# Tuning a minibinder against a Stenotrophomonas DUF3223 protein

The starting design is a 63-residue minibinder that lays one strand along a strand of its target, a DUF3223 domain-containing protein from Stenotrophomonas. All structures and outcomes here are a model's predictions, plausible but unverified by experiment.

Target sequence: MIVIRFERIREDEDLGWLVDEYFDYIHDVADRMPPELRDFAVRSEHYQLQGKYSLHDSRMRSFAIRKEPTEGEGVSNATSVDVIFLDQLFEHEFSLHYGGVSSFVVTEGDLPTRRATDVLMHEISVLSKCNFRHVVRFDGGGGYAVEFSSFNRKLDLTVGN

Starting design: ESIFSKAFKNADEYEELLKETGEKKKVFEFVEEADGEEAVYIVIFELDEKGTFTIFFERDFLN

Predicted complex (target, then binder):
Amino acid sequence: MIVIRFERIREDEDLGWLVDEYFDYIHDVADRMPPELRDFAVRSEHYQLQGKYSLHDSRMRSFAIRKEPTEGEGVSNATSVDVIFLDQLFEHEFSLHYGGVSSFVVTEGDLPTRRATDVLMHEISVLSKCNFRHVVRFDGGGGYAVEFSSFNRKLDLTVGN
Amino acid sequence: ESIFSKAFKNADEYEELLKETGEKKKVFEFVEEADGEEAVYIVIFELDEKGTFTIFFERDFLN
Repeated sequence: MIVIRFERIREDEDLGWLVDEYFDYIHDVADRMPPELRDFAVRSEHYQLQGKYSLHDSRMRSFAIRKEPTEGEGVSNATSVDVIFLDQLFEHEFSLHYGGVSSFVVTEGDLPTRRATDVLMHEISVLSKCNFRHVVRFDGGGGYAVEFSSFNRKLDLTVGN
Repeated sequence: ESIFSKAFKNADEYEELLKETGEKKKVFEFVEEADGEEAVYIVIFELDEKGTFTIFFERDFLN
């Protein structure tokens, strides 16, 4: 069973998010990631406390789990997950695509539902040669954890104002 | 019980139901209130003609 918790990122009451151990790890394992995942994982802009491309303080707006049929040839048996985030100002969308998904677990936790999908922080792990994990924690104790073999992101800006 | 737990508890049943009835999708709407504000969640189970089963979850951010 996959667990929704961080292995390396820590929260300190006075200092905020302690990410140094995590980024040391990410730099150590970066060349074991597919290019799109590596490019995402090493960029501080996706973790920083402010910014339109950061998951921090964004909101998970939606997700979709697609399960291809098991009959027929094995090429179409992959499971994928797409997650869409809306930034803090409701101005930009940020989407993540996970392919070859072997596990997806999501919960909203115990806090009032208005913040149940507000993102606190997130962490990537290399589990094996072709298996990776992304853990995203929400405010109030919820989050999701996904194990996957392929990754893409889209930083689509939909602001019309 | 969490909204995600409610939505996913019967996912296998809904996949079989859509196959048996020929319906293409089943839509649920959940409304929760906290601190005088309303949160709307939409869950859709979909089965297309190729047999691809989709579980879609969306939070509707009302003003």

The binder's third strand makes backbone hydrogen bonds from Phe53, Ile55, Phe57 and Arg59 to target Lys67, Ile65, Phe63 and Arg61, respectively. Its first helix sets Phe4 and Phe8 against a hydrophobic patch around target Phe63 and Val106. Its second strand reaches a target loop at Thr113 and Arg114.

Each mutant is made from, and compared with, the current lead, meaning the best design so far. Swaps carry forward only when the mutant takes the lead.

## F4L, A39K and F57L

How does predicted affinity respond to F4L, A39K and F57L together?

Prediction: It falls.

In the binder's helix, Leu4 keeps target Phe63 and Val106 but loses the contacts Phe4 makes with Thr107 and Glu108. On the third strand, Leu57 retains backbone bonding to target Phe63 without the side-chain contact. Binder Lys39 only grazes target Arg114. Thinner packing may explain the loss, though no single swap can be blamed.

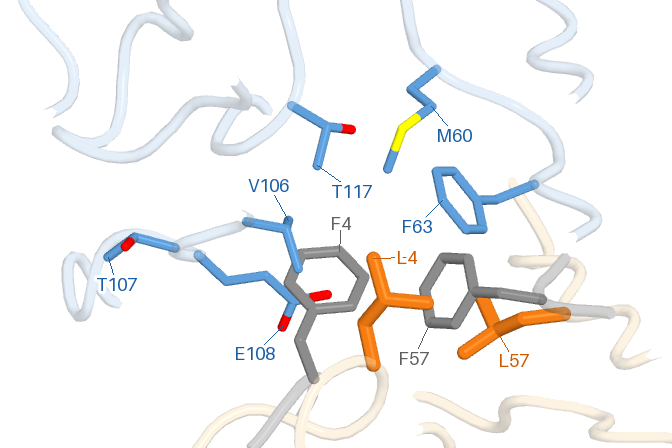
F4L and F57L near target Phe63, Val106, Thr107 and Glu108, with old side chains gray, new ones orange and target residues blue. In every panel, a dashed line is a polar contact in that particular model; some don't hold up in repeat predictions, and the text doesn't count them.

## F57V

Is F57V an upgrade?

Prediction: Yes, an upgrade, and it becomes the current lead.

Binder Val57 keeps both the backbone pairing and the side-chain contact with target Phe63, while binder Phe8 gains target Phe104. Valine branches next to the backbone, which suits strands, and its compactness may let the neighboring helix settle better.

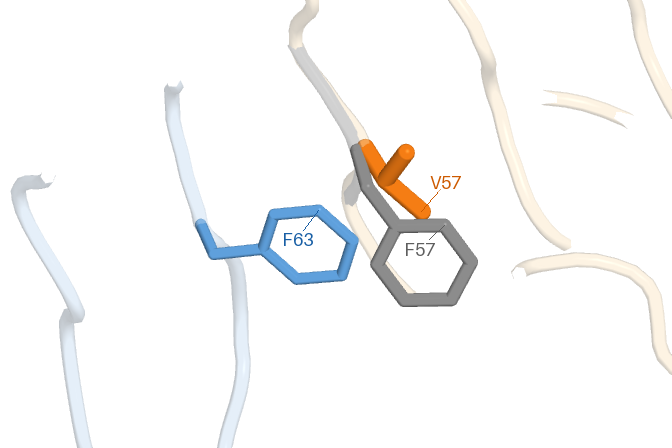
F57V beside target Phe63.

## K50F

What is the expected affinity change for the K50F mutant?

Prediction: None to speak of.

Binder position 50 lies in a loop, where lysine and phenylalanine alike only brush target Pro69. The ring probably finds too little surface to bury.

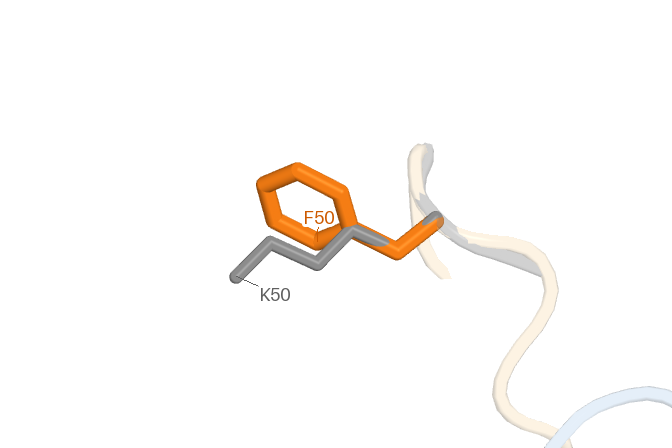
K50F, with no target residue close enough to draw.

## E15R, I55E and E58Q

Would you expect E15R, I55E and E58Q to destabilise the complex?

Prediction: Yes, the complex is likely much less stable.

The binder's helix loses its salt bridge from position 15 to target Lys67, and its strand loses the one from position 58 to Arg61. The pose changes too: binder Glu55 pairs with target Lys67 instead of Ile65, and Gln58 meets Ala64 instead of Ser62. The strand appears to slip by two residues, though the swaps' separate roles are unknown.

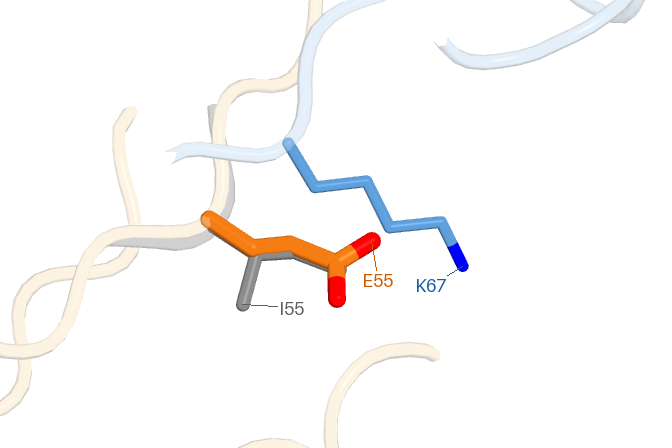
I55E near target Lys67, with the old binder laid onto the new pose.

## T54Y

What does T54Y do to predicted affinity?

Prediction: Affinity drops sharply.

Tyr54, on the binder's third strand, rests against target Arg66 as threonine does. Farther away, binder Ile3 loses its backbone bond to target Glu108, and binder Phe4 loses Val106 and Thr107. The bulky ring may shift the binder enough to loosen its helix.

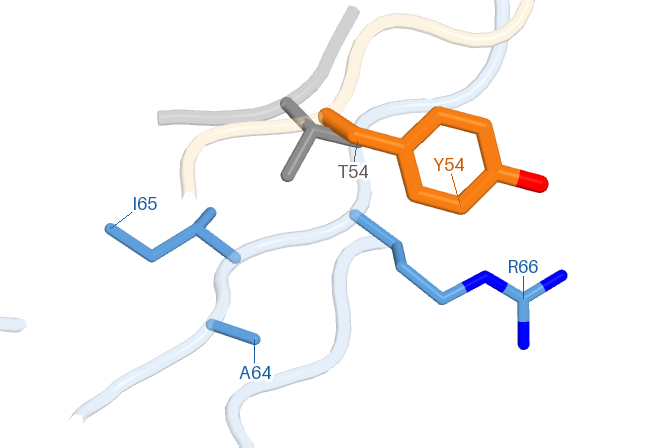
T54Y beside target Ala64, Ile65 and Arg66.

## F53E

Is F53E an upgrade?

Prediction: No, a downgrade.

Binder position 53 keeps its backbone pairing with target Lys67, but glutamate forms no salt bridge to that lysine. Binder Phe56 also loses target Ala64. These small differences do not clearly explain the decline.

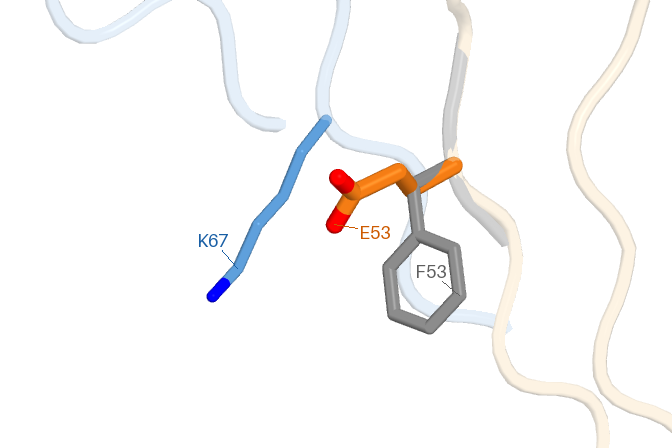
F53E beside target Lys67.

## F4M, E37V and F56L

What affinity change is expected from F4M, E37V and F56L?

Prediction: A decrease.

Binder Met4 loses target Thr107 and Thr117, and nearby Phe8 comes away from target Phe63 and Val106. Binder Val37 touches target Arg114 without the former salt bridge, while Leu56 keeps target Ala64 but loses Ser62. A looser helix is a plausible cause, but this mutant cannot separate the swaps.

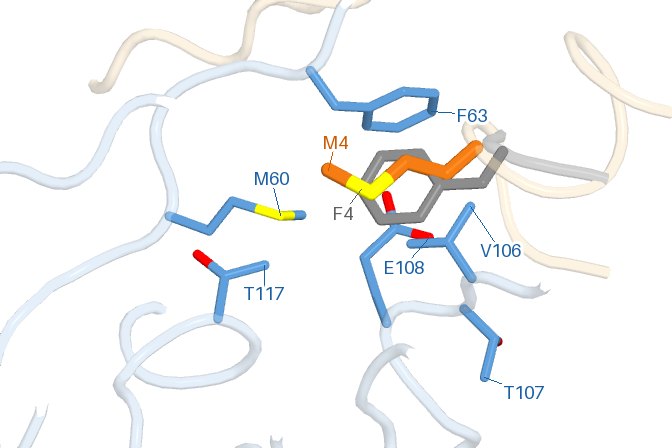
F4M among target Met60, Phe63, Val106, Thr107, Glu108 and Thr117.

## K50E

Would you expect K50E to destabilise the complex?

Prediction: No, stability likely stays the same.

Binder Glu50 skims target Pro69 just as lysine does. With both a ring and a reversed charge tolerated, this loop position seems to contribute little.

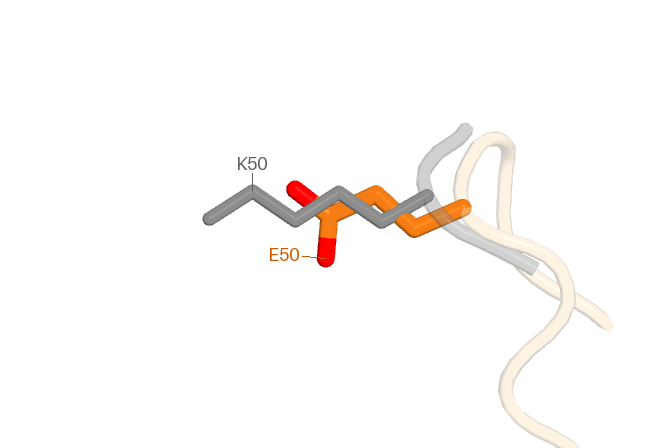
K50E, with no target residue near enough to show.

## F53M

How does predicted affinity change with F53M?

Prediction: It falls steeply.

Binder Met53 preserves the backbone pairing with target Lys67, and the contacts offer no explanation. Since both glutamate and methionine do worse, the phenylalanine ring may support the binder's own fold, holding the strand in position.

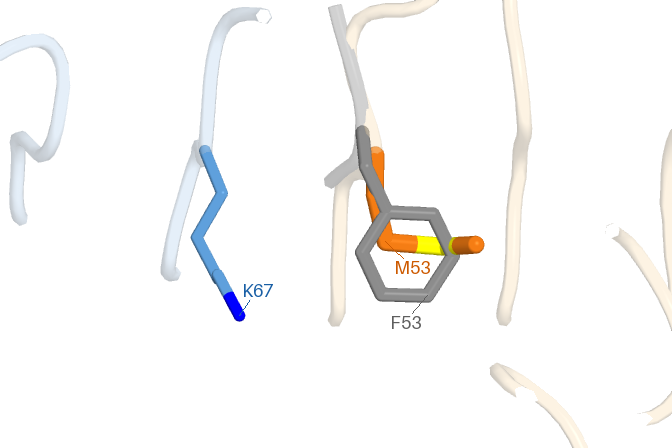
F53M beside target Lys67.

## Y41F

Is Y41F an upgrade?

Prediction: No, more of a sidegrade.

In the current lead, Tyr41 on the binder's second strand lies only marginally against target Thr117. Phe41 has no lasting target contact, so the hydroxyl appears dispensable in this setting.

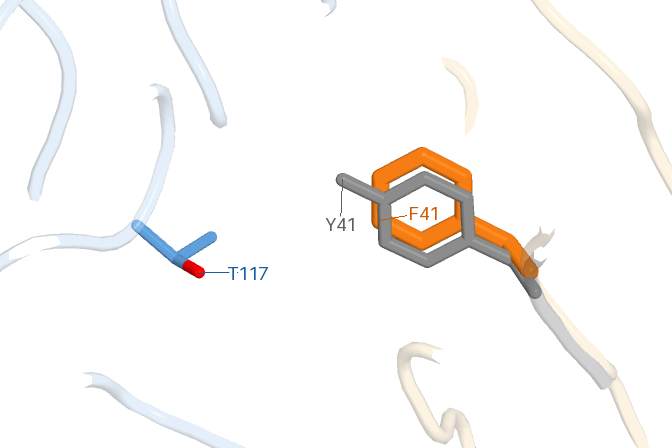
Y41F near target Thr117.

## E37V

What is the expected affinity change for E37V alone?

Prediction: An increase, making this mutant the current lead.

Binder Val37 gives up the salt bridge to target Arg114 but nestles against both Thr113 and Arg114. Binder Tyr41 gains contact with target Glu108, and Asp12 a salt bridge to Lys67. An exposed charge pair can be worth little, so a compact strand-forming residue may serve better. The earlier decline with F4M, E37V and F56L therefore probably involves the other two swaps.

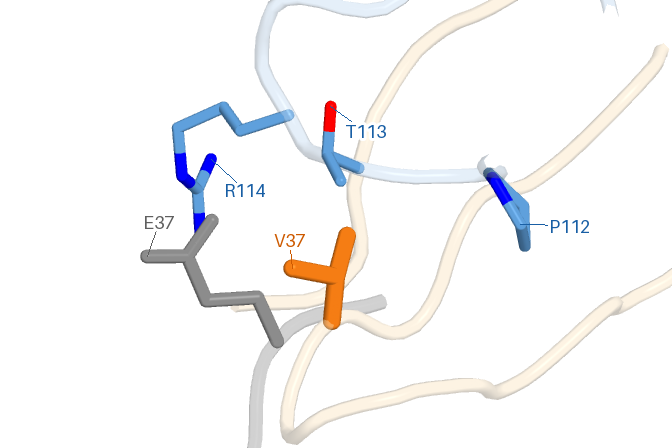
E37V beside target Pro112, Thr113 and Arg114.

## I55V

Would you expect I55V to destabilise the complex?

Prediction: Yes, it is likely destabilised.

Binder Val55 still pairs with the backbone of target Ile65, but with one carbon fewer it loses the side-chain contact. Binder Phe4 also loses target Val106 and Thr107. Isoleucine's extra reach probably helps fill the hydrophobic interface.

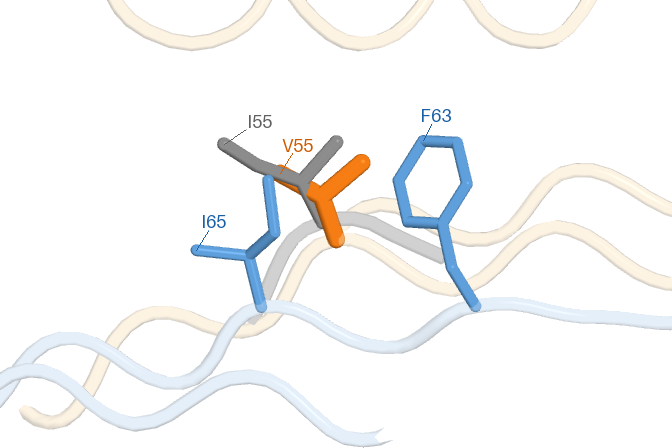
I55V beside target Phe63 and Ile65.

## S5E, F8I and T54E

What happens to predicted affinity with S5E, F8I and T54E?

Prediction: It rises, and all three swaps enter the current lead.

In the binder's helix, Glu5 leans on target Thr107, which serine scarcely reaches. Ile8 contacts target Phe63, Ile65 and Phe104, where Phe8 in the previous lead meets only Ile65. On the binder's strand, Glu54 lies against target Ala64 and Arg66 and forms a salt bridge with the arginine. Better hydrophobic fit and matched charge may both help, but the credit cannot be divided.

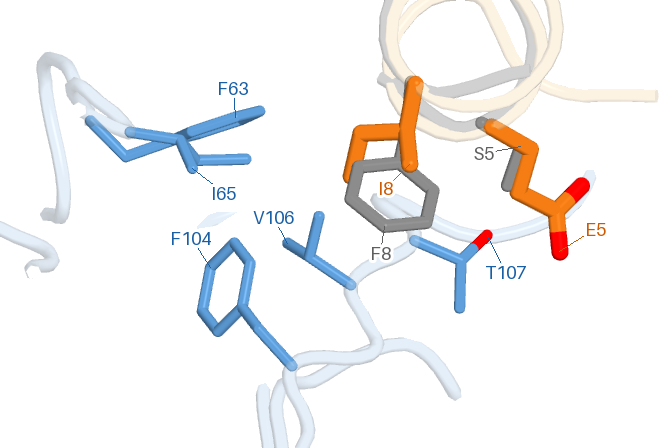
F8I and S5E near target Phe63, Ile65, Phe104, Val106 and Thr107.

## F56I

Is F56I an upgrade?

Prediction: No, it is about level.

On the binder's third strand, Phe56 rests on target Ser62, whereas Ile56 only grazes Phe63 and Ala64. The ring's contact seems to add little, or isoleucine's preference for strands may offset its loss.

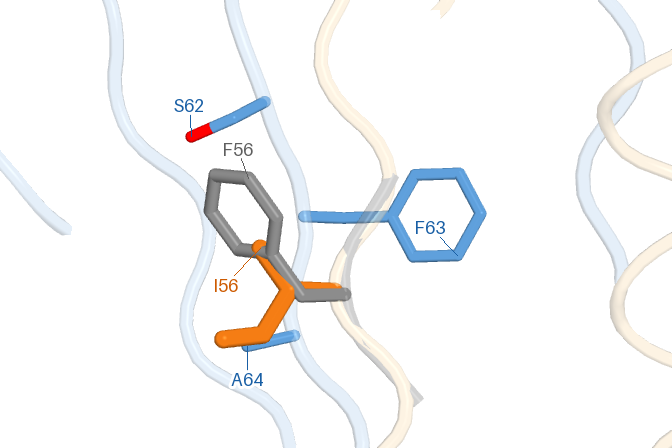
F56I near target Ser62, Phe63 and Ala64.

## F4W

What affinity change is expected for the F4W mutant?

Prediction: A decrease.

Binder Trp4 keeps phenylalanine's packing partners and adds target Phe138. However, its backbone bond to target Glu108 disappears, as do binder Ile3's bond to Glu108 and Ser2's bonds to Thr107 and Glu108. The larger ring probably displaces the start of the helix, costing more than the added contact repays.

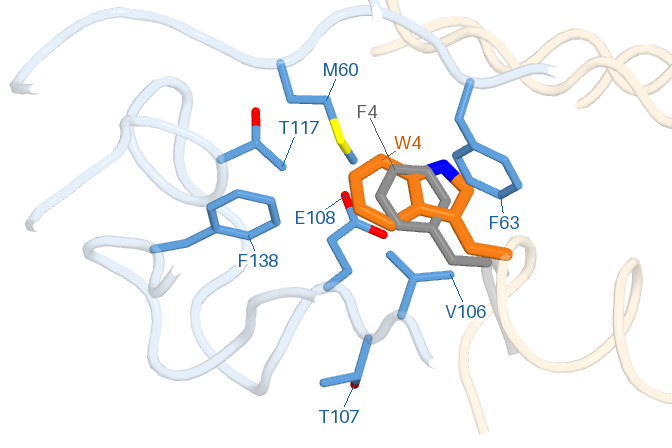
F4W among target Met60, Phe63, Val106, Glu108 and Phe138.

## I8M, Y41G and G51W

Would you expect I8M, Y41G and G51W to destabilise the complex?

Prediction: Yes, likely severely.

The model cannot place this binder reliably, so its new contacts are unknown. In the current lead, Ile8 fits against target Phe63, Ile65 and Phe104, Tyr41 hydrogen-bonds to target Glu108, and Gly51 sits at the interface's edge near target Lys67 and Pro69. Putting glycine into one strand and tryptophan at the start of another could disturb the binder's fold, but no swap is isolated.

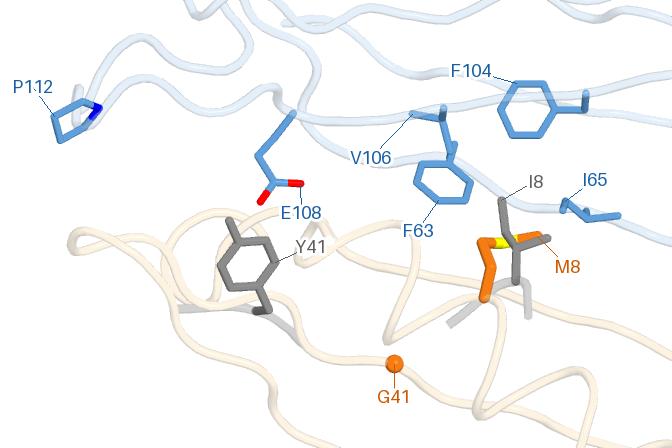
I8M and Y41G with target Phe63, Ile65, Phe104 and Glu108.

## A39I

How does A39I affect predicted affinity?

Prediction: Affinity holds steady.

Ala39, on the binder's second strand, has no persistent target partner, and Ile39 just brushes target Arg114. Nearby binder contacts with target Pro112 give way to others with Thr113 and Arg114, apparently an even trade.

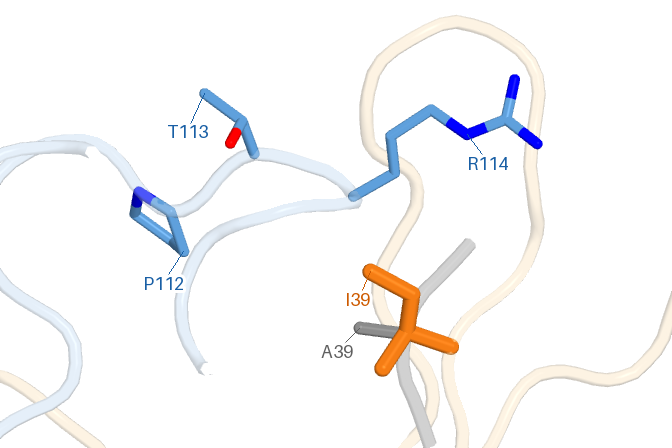
A39I near target Pro112, Thr113 and Arg114.

## R59Q

Is R59Q an upgrade?

Prediction: No, a downgrade.

Binder Gln59 keeps the strand pairing with target Arg61. Its hydrogen bonds go to target Glu108 and Thr117, however, replacing arginine's bonds to the backbone of Pro112 and Thr113. Arginine's length and multiple donor groups probably secure that loop better.

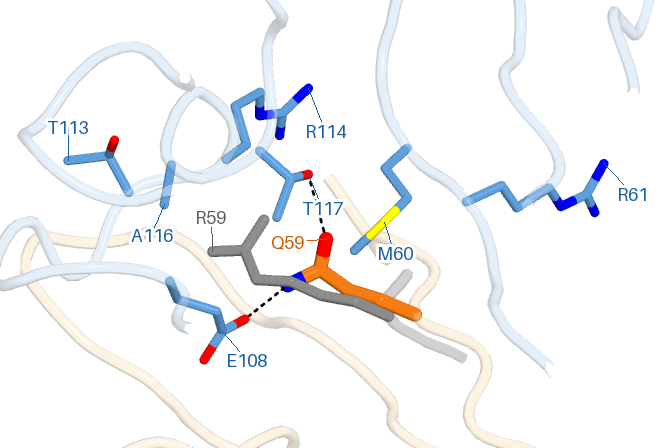
R59Q near target Arg61, Glu108, Thr113 and Thr117.

## Y41M

What is the expected affinity change for Y41M?

Prediction: A decrease.

Binder Tyr41 now lies against target Glu108 and hydrogen-bonds to it, while Met41 hardly reaches it. Binder Ser2 also loses its bond to that glutamate. Y41F is neutral in an earlier lead lacking these tyrosine contacts, so the loss could reflect the ring, the newly engaged hydroxyl or both.

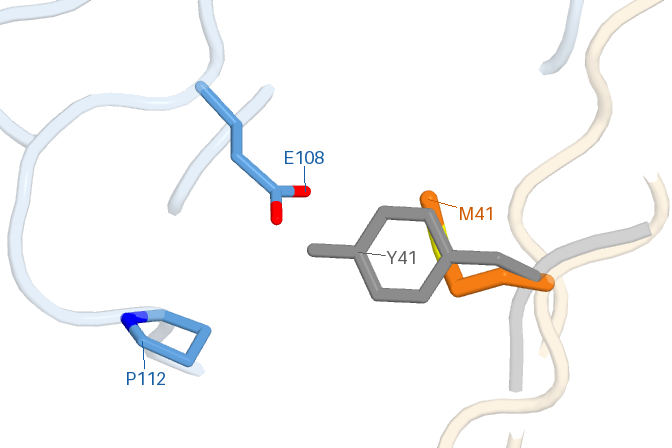
Y41M near target Glu108 and Pro112.

## The final design

The best design carries S5E, F8I, E37V, T54E and F57V. Its interface is modelled with confidence, and it is predicted to bind far better than the starting design.

Final design: ESIFEKAIKNADEYEELLKETGEKKKVFEFVEEADGVEAVYIVIFELDEKGTFEIFVERDFLN

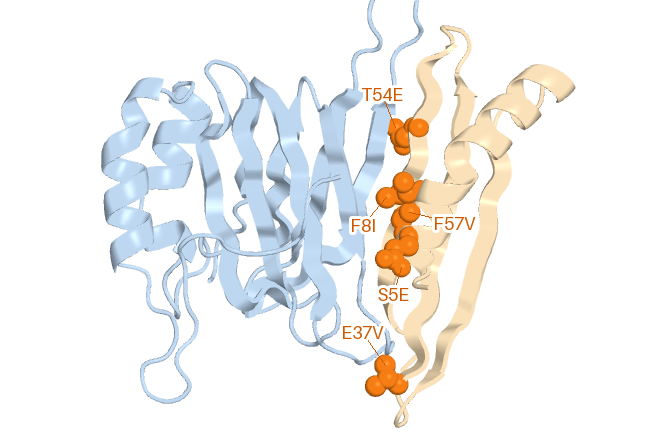
The whole final complex, with the target pale blue, the binder pale orange and side chains that differ from the start as orange spheres.

## What this target wants

The predictions favor a binder strand paired in register with target Arg61 through Lys67. Along it, they favor isoleucine at binder position 55 against target Ile65, valine at 57 against Phe63, and phenylalanine at 53, possibly for the binder's own fold. Acidic residues at binder positions 15, 54 and 58 complement target Lys67, Arg66 and Arg61, although none is tested alone.

On the hydrophobic patch, the predictions favor phenylalanine at binder position 4, with the start of the helix hydrogen-bonded to target Thr107 and Glu108. Binder Glu5 and Ile8 fit here too, with support only as part of a group. Toward the target loop from Glu108 to Arg114, the preferred binder residues are a compact valine at 37, an aromatic ring at 41 and a long, hydrogen-bonding arginine at 59.

Binder positions 39, 50 and 56 tolerate the single swaps tried. The predictions argue against extra bulk at 4 or 54, shortening the side chain at 55 or 59, and removing the ring at 41 or 53.